Q: The target is a bacterial hydrogenase maturation protease, with this sequence: MQAAPARVLIGGVGYRWFGDGSFALLAADALAELRWPDGVEVLDLGYGALHVAMDLGDVDPRYERVVLLAVTERGREPGRLYRFDAPPTVPDPQDVQERMYEAGAGVLDLDHLLVIGRHFAALPDDVVVVELEPEPGTLGDQLSAAAQALLPQAVELVRGEVLAAARIPVTG

The starting minibinder has this sequence: MLNIYELLELTEEDLRKFTIQEIKDLFNGAREEAIENPKELYREYHRVSFKLFIAYLRKKREEAENQ

Co-folded model of the target and the binder:
Amino acid sequence: MQAAPARVLIGGVGYRWFGDGSFALLAADALAELRWPDGVEVLDLGYGALHVAMDLGDVDPRYERVVLLAVTERGREPGRLYRFDAPPTVPDPQDVQERMYEAGAGVLDLDHLLVIGRHFAALPDDVVVVELEPEPGTLGDQLSAAAQALLPQAVELVRGEVLAAARIPVTG
Amino acid sequence: MLNIYELLELTEEDLRKFTIQEIKDLFNGAREEAIENPKELYREYHRVSFKLFIAYLRKKREEAENQ
């Protein structure tokens, strides 16, 4: 008597070779190894907002909810995870155009993905972000000790967001 | 068939000859190539992604105009 599961994407935004900038994709790798209900996918979105816009844009809505892992310097307390909703926006077309050129030049971050993704209808209304504020003085190839310690917490936070969305209540 | 460096050499005239599905296939092929050599191909992949995305948008606009 199970209803169809919700379609949920877990997406990692970042690099694999830039210190704490790698946190999101490393967390996504850990999430991809978990067992998920039908309808949950884990994707590496580190190949940029333009590929995401082409792949997910303007066809039948592929996902009802997207949970994004990201790393951004925003001036918050470093070495912590921040969870927030990213509701729909209507981006300024000139800002979209500038961000598309920047994406083509290799800029890869959450804000470019959100602006470009919203403009090209690649993201559903329901987007949640789990974002690391990185430690200052970005390290070489490896995560900072703080970011490394946060990987299990990011996994559990995202898992909670996904399992709540992927489940339709059943009466016991 | 086209690798990332060959994709960088395509002109706008070349790109206009592809269908939407061919552009998507080229885009996905470029991504698969970049995954295998991410440090080496990072910049080139993003340049290719821009070229292919612009071509994709042109084709989508042409499709809409033919309705």
């Amino acid at each position: 008597m199970q209803a169809a599961p919700a379609r949920v994407l877990i997406g990692g935004v970042g690099y694999r070779w830039f210190g704490d900038g790698s946190f999101a994709l490393l967390a996504a790798d850990a999430l991809a190894e978990l067992r998920w209900p039908d309808g949950v996918e884990v994707l590496d979105l580190g190949y940029g907002a333009l590929h995401v816009a082409m792949d997910l844009g303007d066809v039948d809505p592929r996902y009802e909810r997207v949970v994004l892992l990201a790393v951004t310097e925003r001036g918050r307390e470093p070495g912590r995870l921040y969870r927030f909703d990213a509701p729909p926006t209507v981006p300024d077309p000139q800002d979209v155009q500038e961000r598309m050129y920047e994406a083509g030049a290799g800029v890869l971050d959450l804000d470019h993905l959100l602006v470009i993704g919203r403009h090209f209808a690649a993201l559903p209304d329901d987007v949640v972000v789990v974002e690391l504020e990185p430690e200052p003085g970005t390290l070489g190839d490896q995560l900072s000790a703080a970011a490394q310690a946060l990987l299990p917490q990011a996994v559990e936070l995202v898992r909670g967001e996904v399992l709540a969305a992927a489940r339709i209540p059943v009466t016991g | 068939m086209l690798n990332i460096y060959e994709l960088l050499e395509l002109t706008e005239e070349d790109l206009r000859k592809f269908t939407i599905q061919e552009i998507k296939d080229l885009f996905n092929g470029a991504r698969e190539e970049a995954i295998e050599n991410p440090k080496e191909l990072y910049r080139e992949y993003h340049r290719v992604s821009f070229k292919l995305f612009i071509a994709y948008l042109r084709k989508k606009r042409e499709e809409a105009e033919n309705q």

A: All structures and binding outcomes here are computed predictions, not measurements.

Q: What does the mutation K24A do to the binder?

A: Predicted binding is sharply reduced, so the starting design remains the parent. The binder's Lys24, in helix 3, lies against the target's Met54. With alanine there, the model cannot place the binder reliably. Losing the long side chain, its charge or both may be responsible, though the contact with Met54 hardly explains so large an effect.

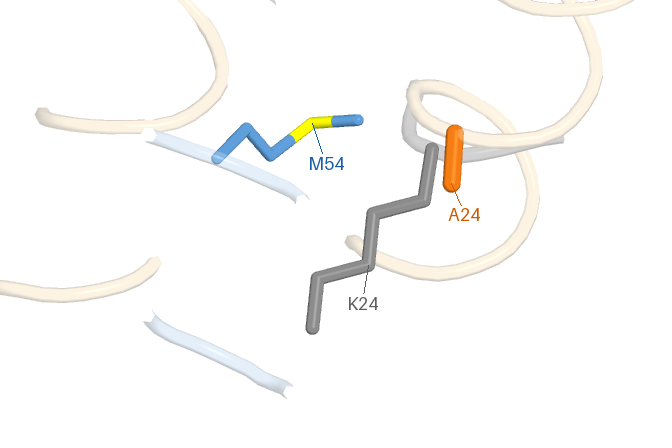
K24A is shown beside the target's Met54, with the old side chain in gray, the new one in orange and target residues in blue. These views use one predicted model apiece and draw its polar contacts as dashes; the discussion ignores those that don't recur across predictions.

Q: What about F50I together with F53Y, both in helix 4?

A: The pair comes out far behind in the prediction and is dropped. The binder's Phe50 rests against the target's Leu50, Met100, Tyr101 and Gly104, while its Phe53 meets the target's Leu50, Ala53, Met54, Met100 and Phe120. The variant has no dependable bound position. Isoleucine branches close to the backbone, and tyrosine brings a hydroxyl to a greasy surface. Either could spoil the fit, and this step cannot separate them.

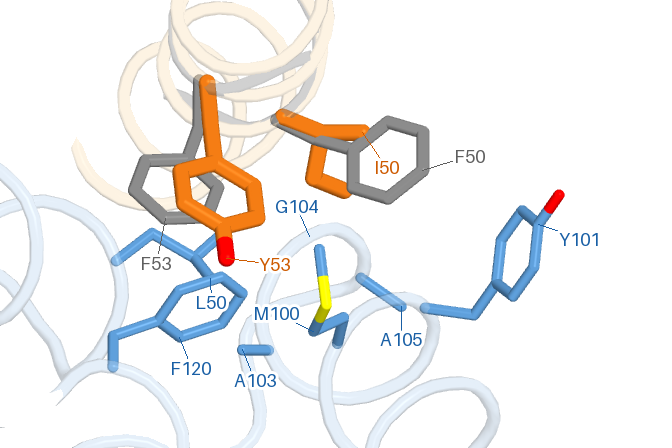
F50I and F53Y are laid onto the parent's pose, near the target's Leu50, Met100, Tyr101, Gly104 and Phe120.

Q: How does R31F fare?

A: It underperforms badly in silico, and the parent stays. The binder's Arg31, in helix 3, hydrogen bonds to the backbone of the target's Asp44 and lies along its Tyr47 and His51. Phenylalanine touches the target's Gly46 and Tyr47, but loses His51 and cannot make the hydrogen bond. The site seems to suit a long, flexible, polar side chain better than a rigid ring.

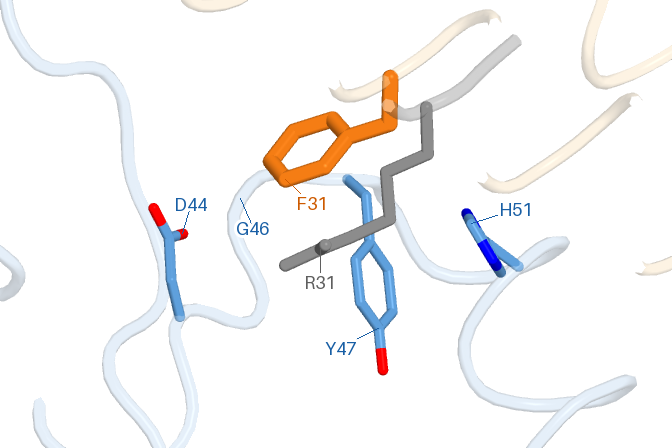
R31F is shown with the target's Asp44, Gly46, Tyr47 and His51.

Q: What happens with N28D and F50L together?

A: Predicted binding is improved, and the variant becomes the parent with both mutations. In helix 3, the binder's Asp28 keeps the asparagine's hydrogen bond to the target's His51, although it brings a negative charge near the target's Asp55. The binder's Leu50 reaches the same target residues as the phenylalanine did: Leu50, Met100, Tyr101 and Gly104.

Elsewhere, the binder's Tyr56 gains contact with the target's Asp58, while its Lys39 leaves the target's Trp17 and its Tyr42 loses a hydrogen bond to the target's Tyr15. Aspartate may be a better partner for histidine, or leucine may fit more comfortably, but neither mutation can be credited alone.

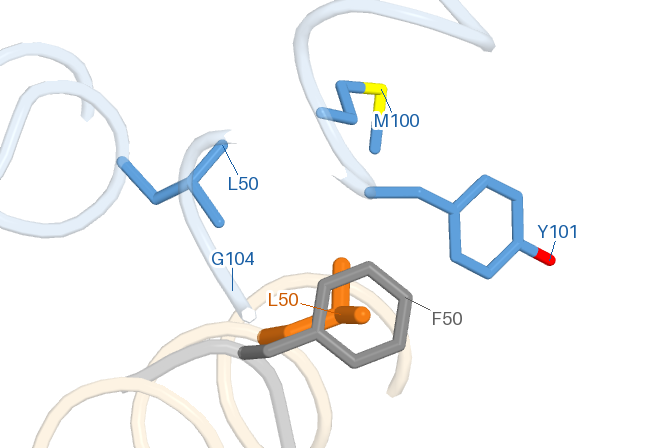
F50L is shown among the target's Leu50, Met100, Tyr101 and Gly104.

Q: And F27I on that parent?

A: This comes out ahead in the prediction and is carried forward into a new parent. The binder's Ile27, in helix 3, touches the target's His51 and Met54 just as the phenylalanine did, and the binder's Lys24 loses its contact with Met54. A smaller hydrophobic side chain may let the helix settle more easily, but the contacts themselves do not explain the gain.

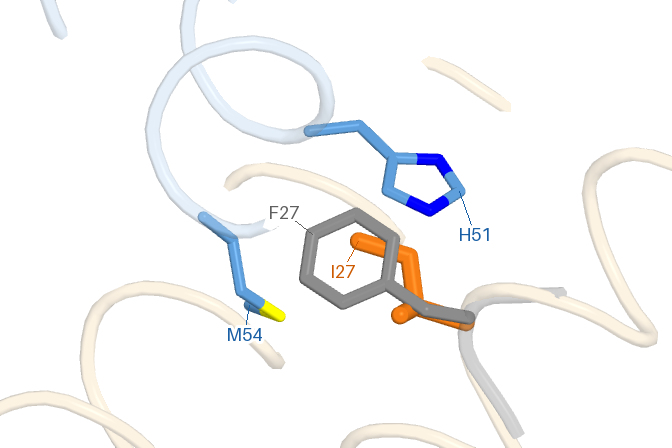
F27I is shown against the target's His51 and Met54.

Q: What does L50M do in the binder?

A: It is predicted to be very harmful, so leucine stays. Methionine still meets the target's Leu50, Met100 and Tyr101 but no longer its Gly104, and the binder's Lys24 loses its snug contact with the target's Asp58. Leucine and phenylalanine both reach Gly104, which suggests that shape matters here as well as hydrophobicity. A slender, unbranched chain may fill the space less well.

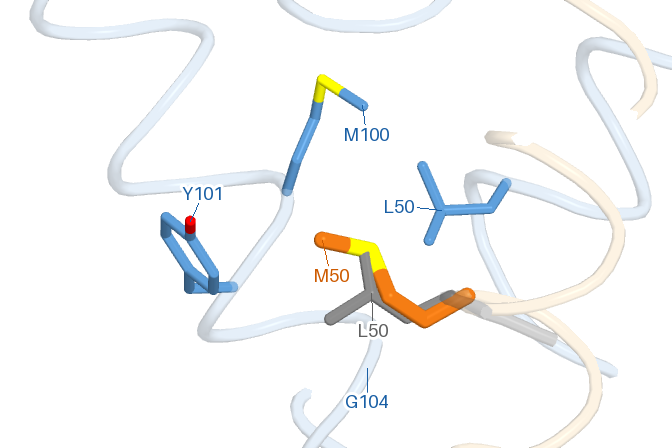
L50M is shown with the target's Leu50, Met100, Tyr101 and Gly104.

Q: How about I27M with E62V?

A: Predicted binding is essentially unchanged, and neither mutation is kept. The binder's Met27 covers the target's His51 and Met54, as isoleucine does. Position 62, in the binder's helix 4, has no lasting contact with the target as either glutamate or valine, so the interface looks much the same.

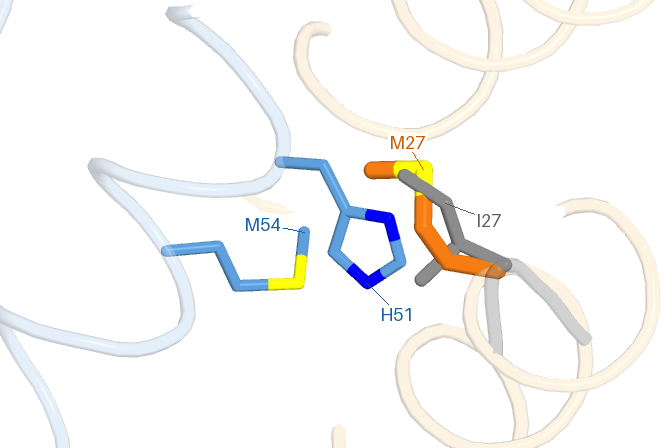
I27M, from the variant that also carries E62V, is shown beside the target's His51 and Met54.

Q: And I27M by itself?

A: Alone it is predicted to be harmless, with no clear benefit, so the parent keeps Ile27. The contacts with the target's His51 and Met54 persist, and the binder's Lys24 regains its contact with Met54. Position 27 appears to accept either aliphatic side chain. The matching outcomes also suggest that E62V has little effect.

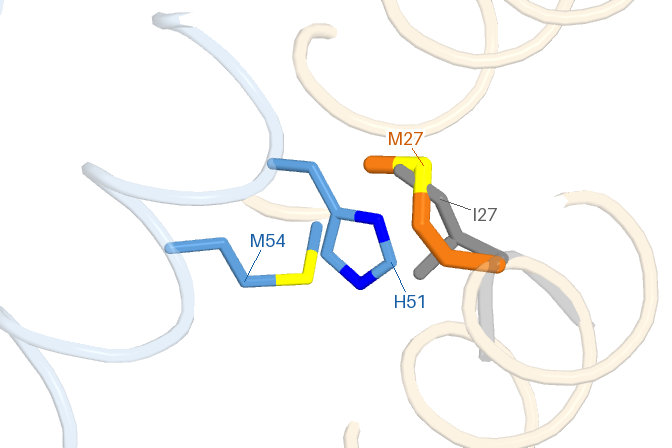
I27M alone is shown with the target's His51 and Met54.

Q: What comes of L50E in the binder?

A: It is expected to hurt a great deal and is discarded. Leucine nestles among the target's Leu50, Met100, Tyr101 and Gly104, whereas the glutamate variant yields no trustworthy complex. The likely reason is that a carboxylate would have to shed water to enter this largely nonpolar site, with no positive partner to compensate.

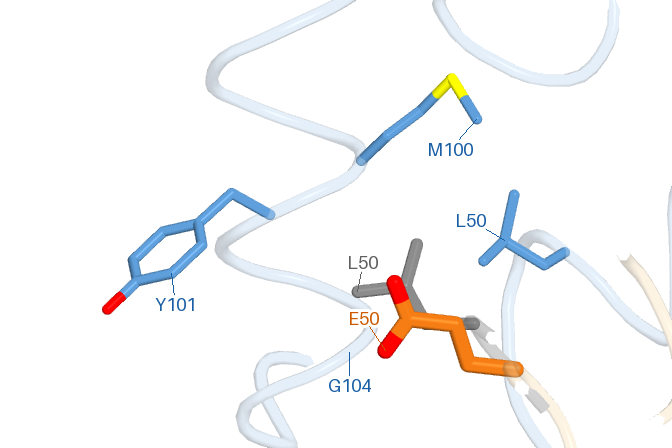
L50E is shown near the target's Leu50, Met100, Tyr101 and Gly104.

Q: What about N3T?

A: The prediction puts it level with the parent, which stays as it is. Position 3 lies in a loop near the binder's N-terminus, and neither asparagine nor threonine keeps in touch with the target. Swapping small polar residues there plausibly leaves the interface alone.

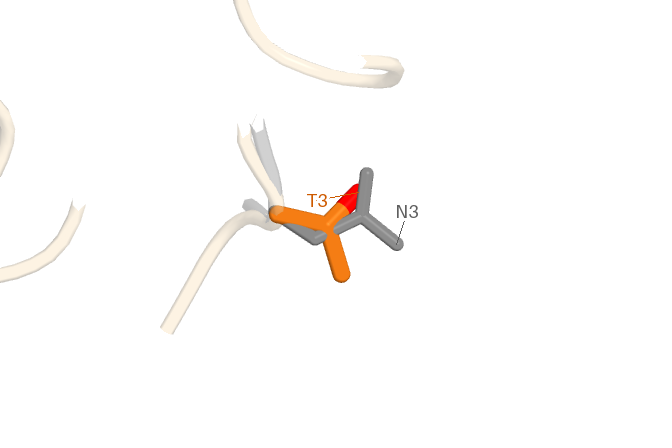
N3T is shown with no target residue close enough to be drawn.

Q: How do Y45L and R47T fare together?

A: They fall far behind in the prediction, and both are dropped. In helix 4, the binder's Tyr45 hydrogen bonds to the target's His51 and to the backbone of its Tyr47. The binder's Arg47 makes a backbone-to-backbone hydrogen bond with the target's Gly104. Once both are replaced, the binder's placement is uncertain. Leucine has no hydroxyl to maintain the tyrosine's bonds, and threonine tends to be less comfortable in a helix, so either might contribute.

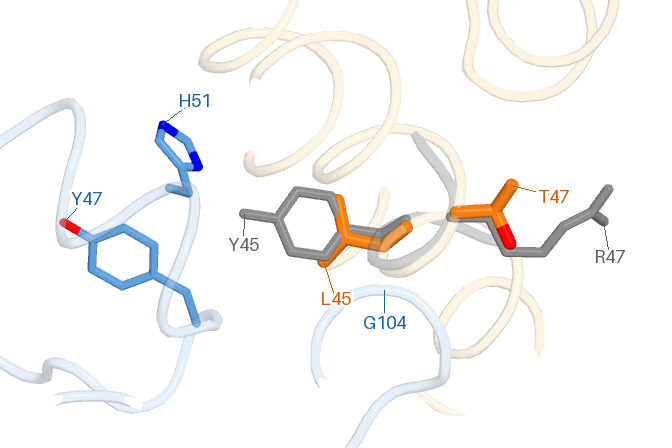
Y45L and R47T are laid onto the parent's pose, beside the target's Tyr47, His51 and Gly104.

Q: What does R47Q do?

A: It leaves predicted binding about unchanged and is not carried forward. The binder's Gln47 retains the hydrogen bond to the target's Gly104, as one would expect of a bond between backbones. The arginine's charge thus seems dispensable. That casts more suspicion on Y45L in the previous step, although threonine could behave differently from glutamine.

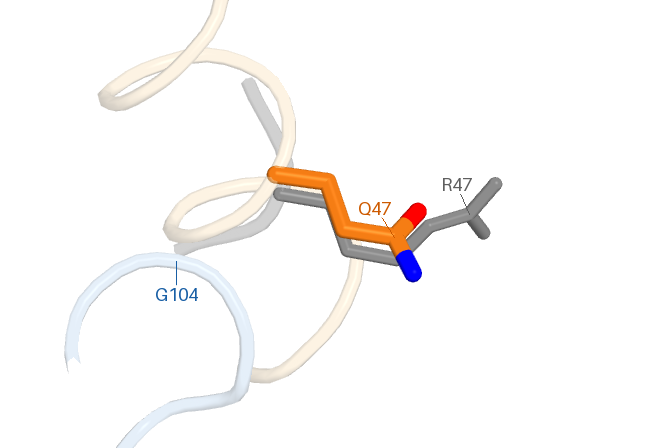
R47Q is shown next to the target's Gly104.

Q: And F53R?

A: The variant underperforms the parent by a wide margin in silico, so phenylalanine stays. The binder's Phe53 sits against the target's Leu50, Met54, Met100 and Phe120, and with arginine no convincing bound arrangement emerges. This hydrophobic cluster probably welcomes a nonpolar ring and offers little to stabilize a buried positive charge.

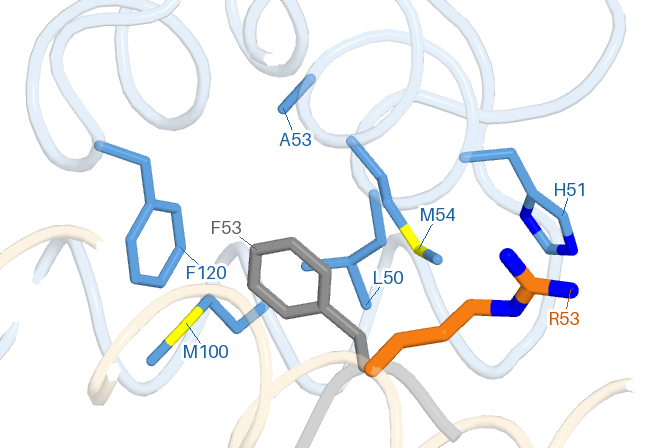
F53R is shown with target residues including Leu50, Met54, Met100 and Phe120.

Q: What happens with K24Q and D28G?

A: Together they are predicted to be very harmful, and the parent stands. In this parent, the binder's Lys24 lies against the target's Asp58 and forms a salt bridge with it. Glutamine gives that up and leans on the target's Met54. The binder's Gly28 only grazes the target's His51, losing the aspartate's hydrogen bond, although the like charge near the target's Asp55 is also gone.

The binder's Pro38 and Tyr42 gain contact with the target's Trp17, and its Tyr45 with the target's Tyr47, but Tyr42 loses its hydrogen bond to the backbone of the target's Gly106. The lost polar links may outweigh the new packing, and glycine may also loosen helix 3. Each mutation's share is unknown.

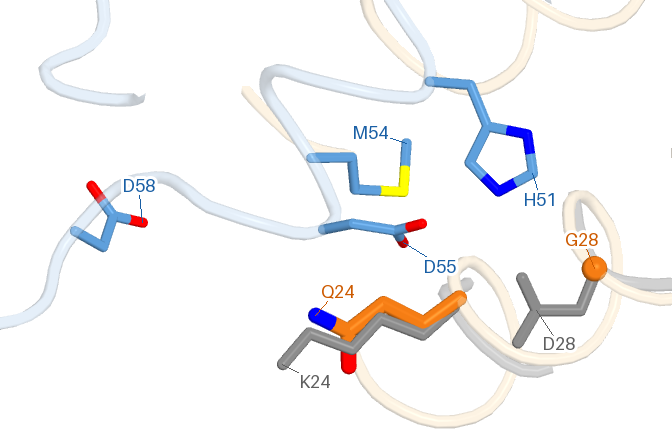
K24Q and D28G are shown with the target's His51, Met54, Asp55 and Asp58.

Q: How does R43N do?

A: It performs much like the parent in silico and is not adopted. Whether arginine or asparagine, position 43 in the binder's helix 4 merely brushes the target's Gly104 and Ala105, so there is apparently little to gain or lose.

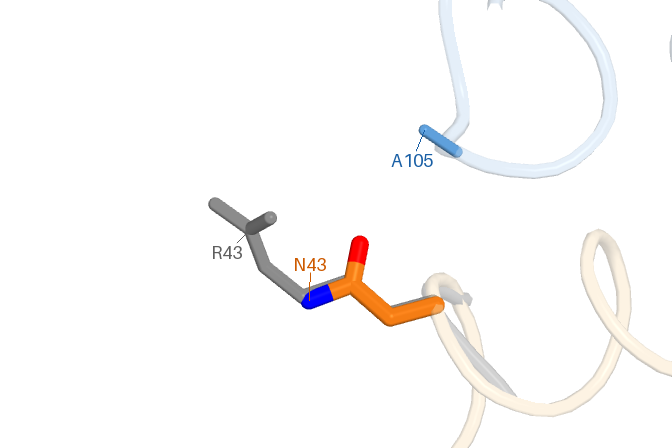
R43N is shown near the target's Ala105.

Q: What about K24L?

A: Predicted binding is greatly reduced, and lysine is retained. The binder's Leu24 touches the target's Met54 and Asp58 but cannot form the salt bridge, and the binder's Tyr56 also loses its hydrogen bond to Asp58. Nonpolar contact seems a poor substitute for positive charge here. That would fit the alanine and glutamine variants too, though the starting design shows no such salt bridge and the glutamine came with another mutation.

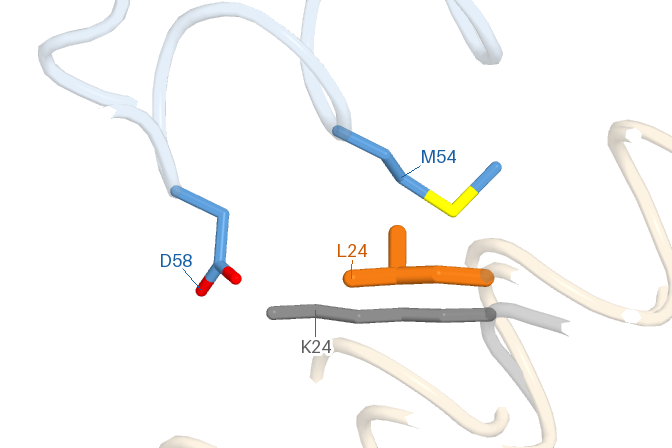
K24L is shown beside the target's Met54 and Asp58.

Q: Which design is best overall?

A: The parent carrying F27I, N28D and F50L comes out far ahead of the start in the prediction, with a confidently modelled interface. Its sequence is: MLNIYELLELTEEDLRKFTIQEIKDLIDGAREEAIENPKELYREYHRVSLKLFIAYLRKKREEAENQ

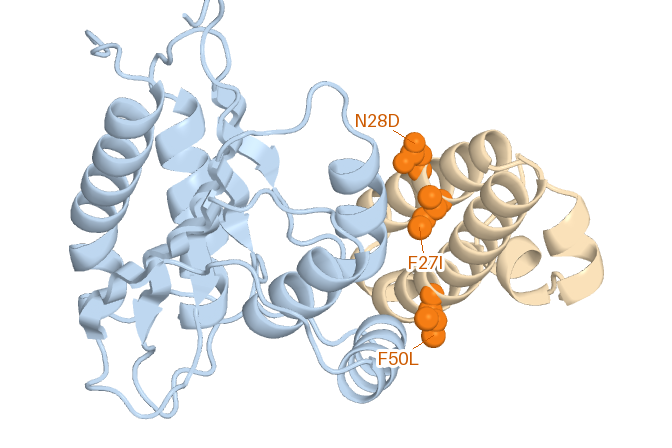
The whole final complex is shown with the target in pale blue, the binder in pale orange and the side chains that differ from the start as orange spheres.

Q: What does this target want from a binder?

A: The predictions favor a well-fitted hydrophobic center on helix 4. The binder's Leu50 and Phe53 cover the target's patch of Leu50, Met54, Met100, Tyr101 and Phe120, with the binder's Leu57 also reaching Phe120. On helix 3, position 27 does well with isoleucine or methionine against the target's His51 and Met54.

Around that center, they favor polar partners. The binder's Lys24, Lys60 and Tyr56 engage the target's Asp58, its Asp28 and Tyr45 hydrogen bond to the target's His51, and its Arg31 lies along the target's Tyr47 and His51. The binder's Tyr42 and the backbone at position 47 bond to the target's backbone at Gly106 and Gly104, respectively. Binder positions 3, 43, 47 and 62 tolerate the mutations N3T, R43N, R47Q and E62V.

The predictions disfavor glutamate or methionine at binder position 50, arginine at 53, phenylalanine at 31 and uncharged replacements for Lys24. Removing the hydrogen-bonding side chains at 28 or 45 also looks risky, though that evidence comes only from paired mutations.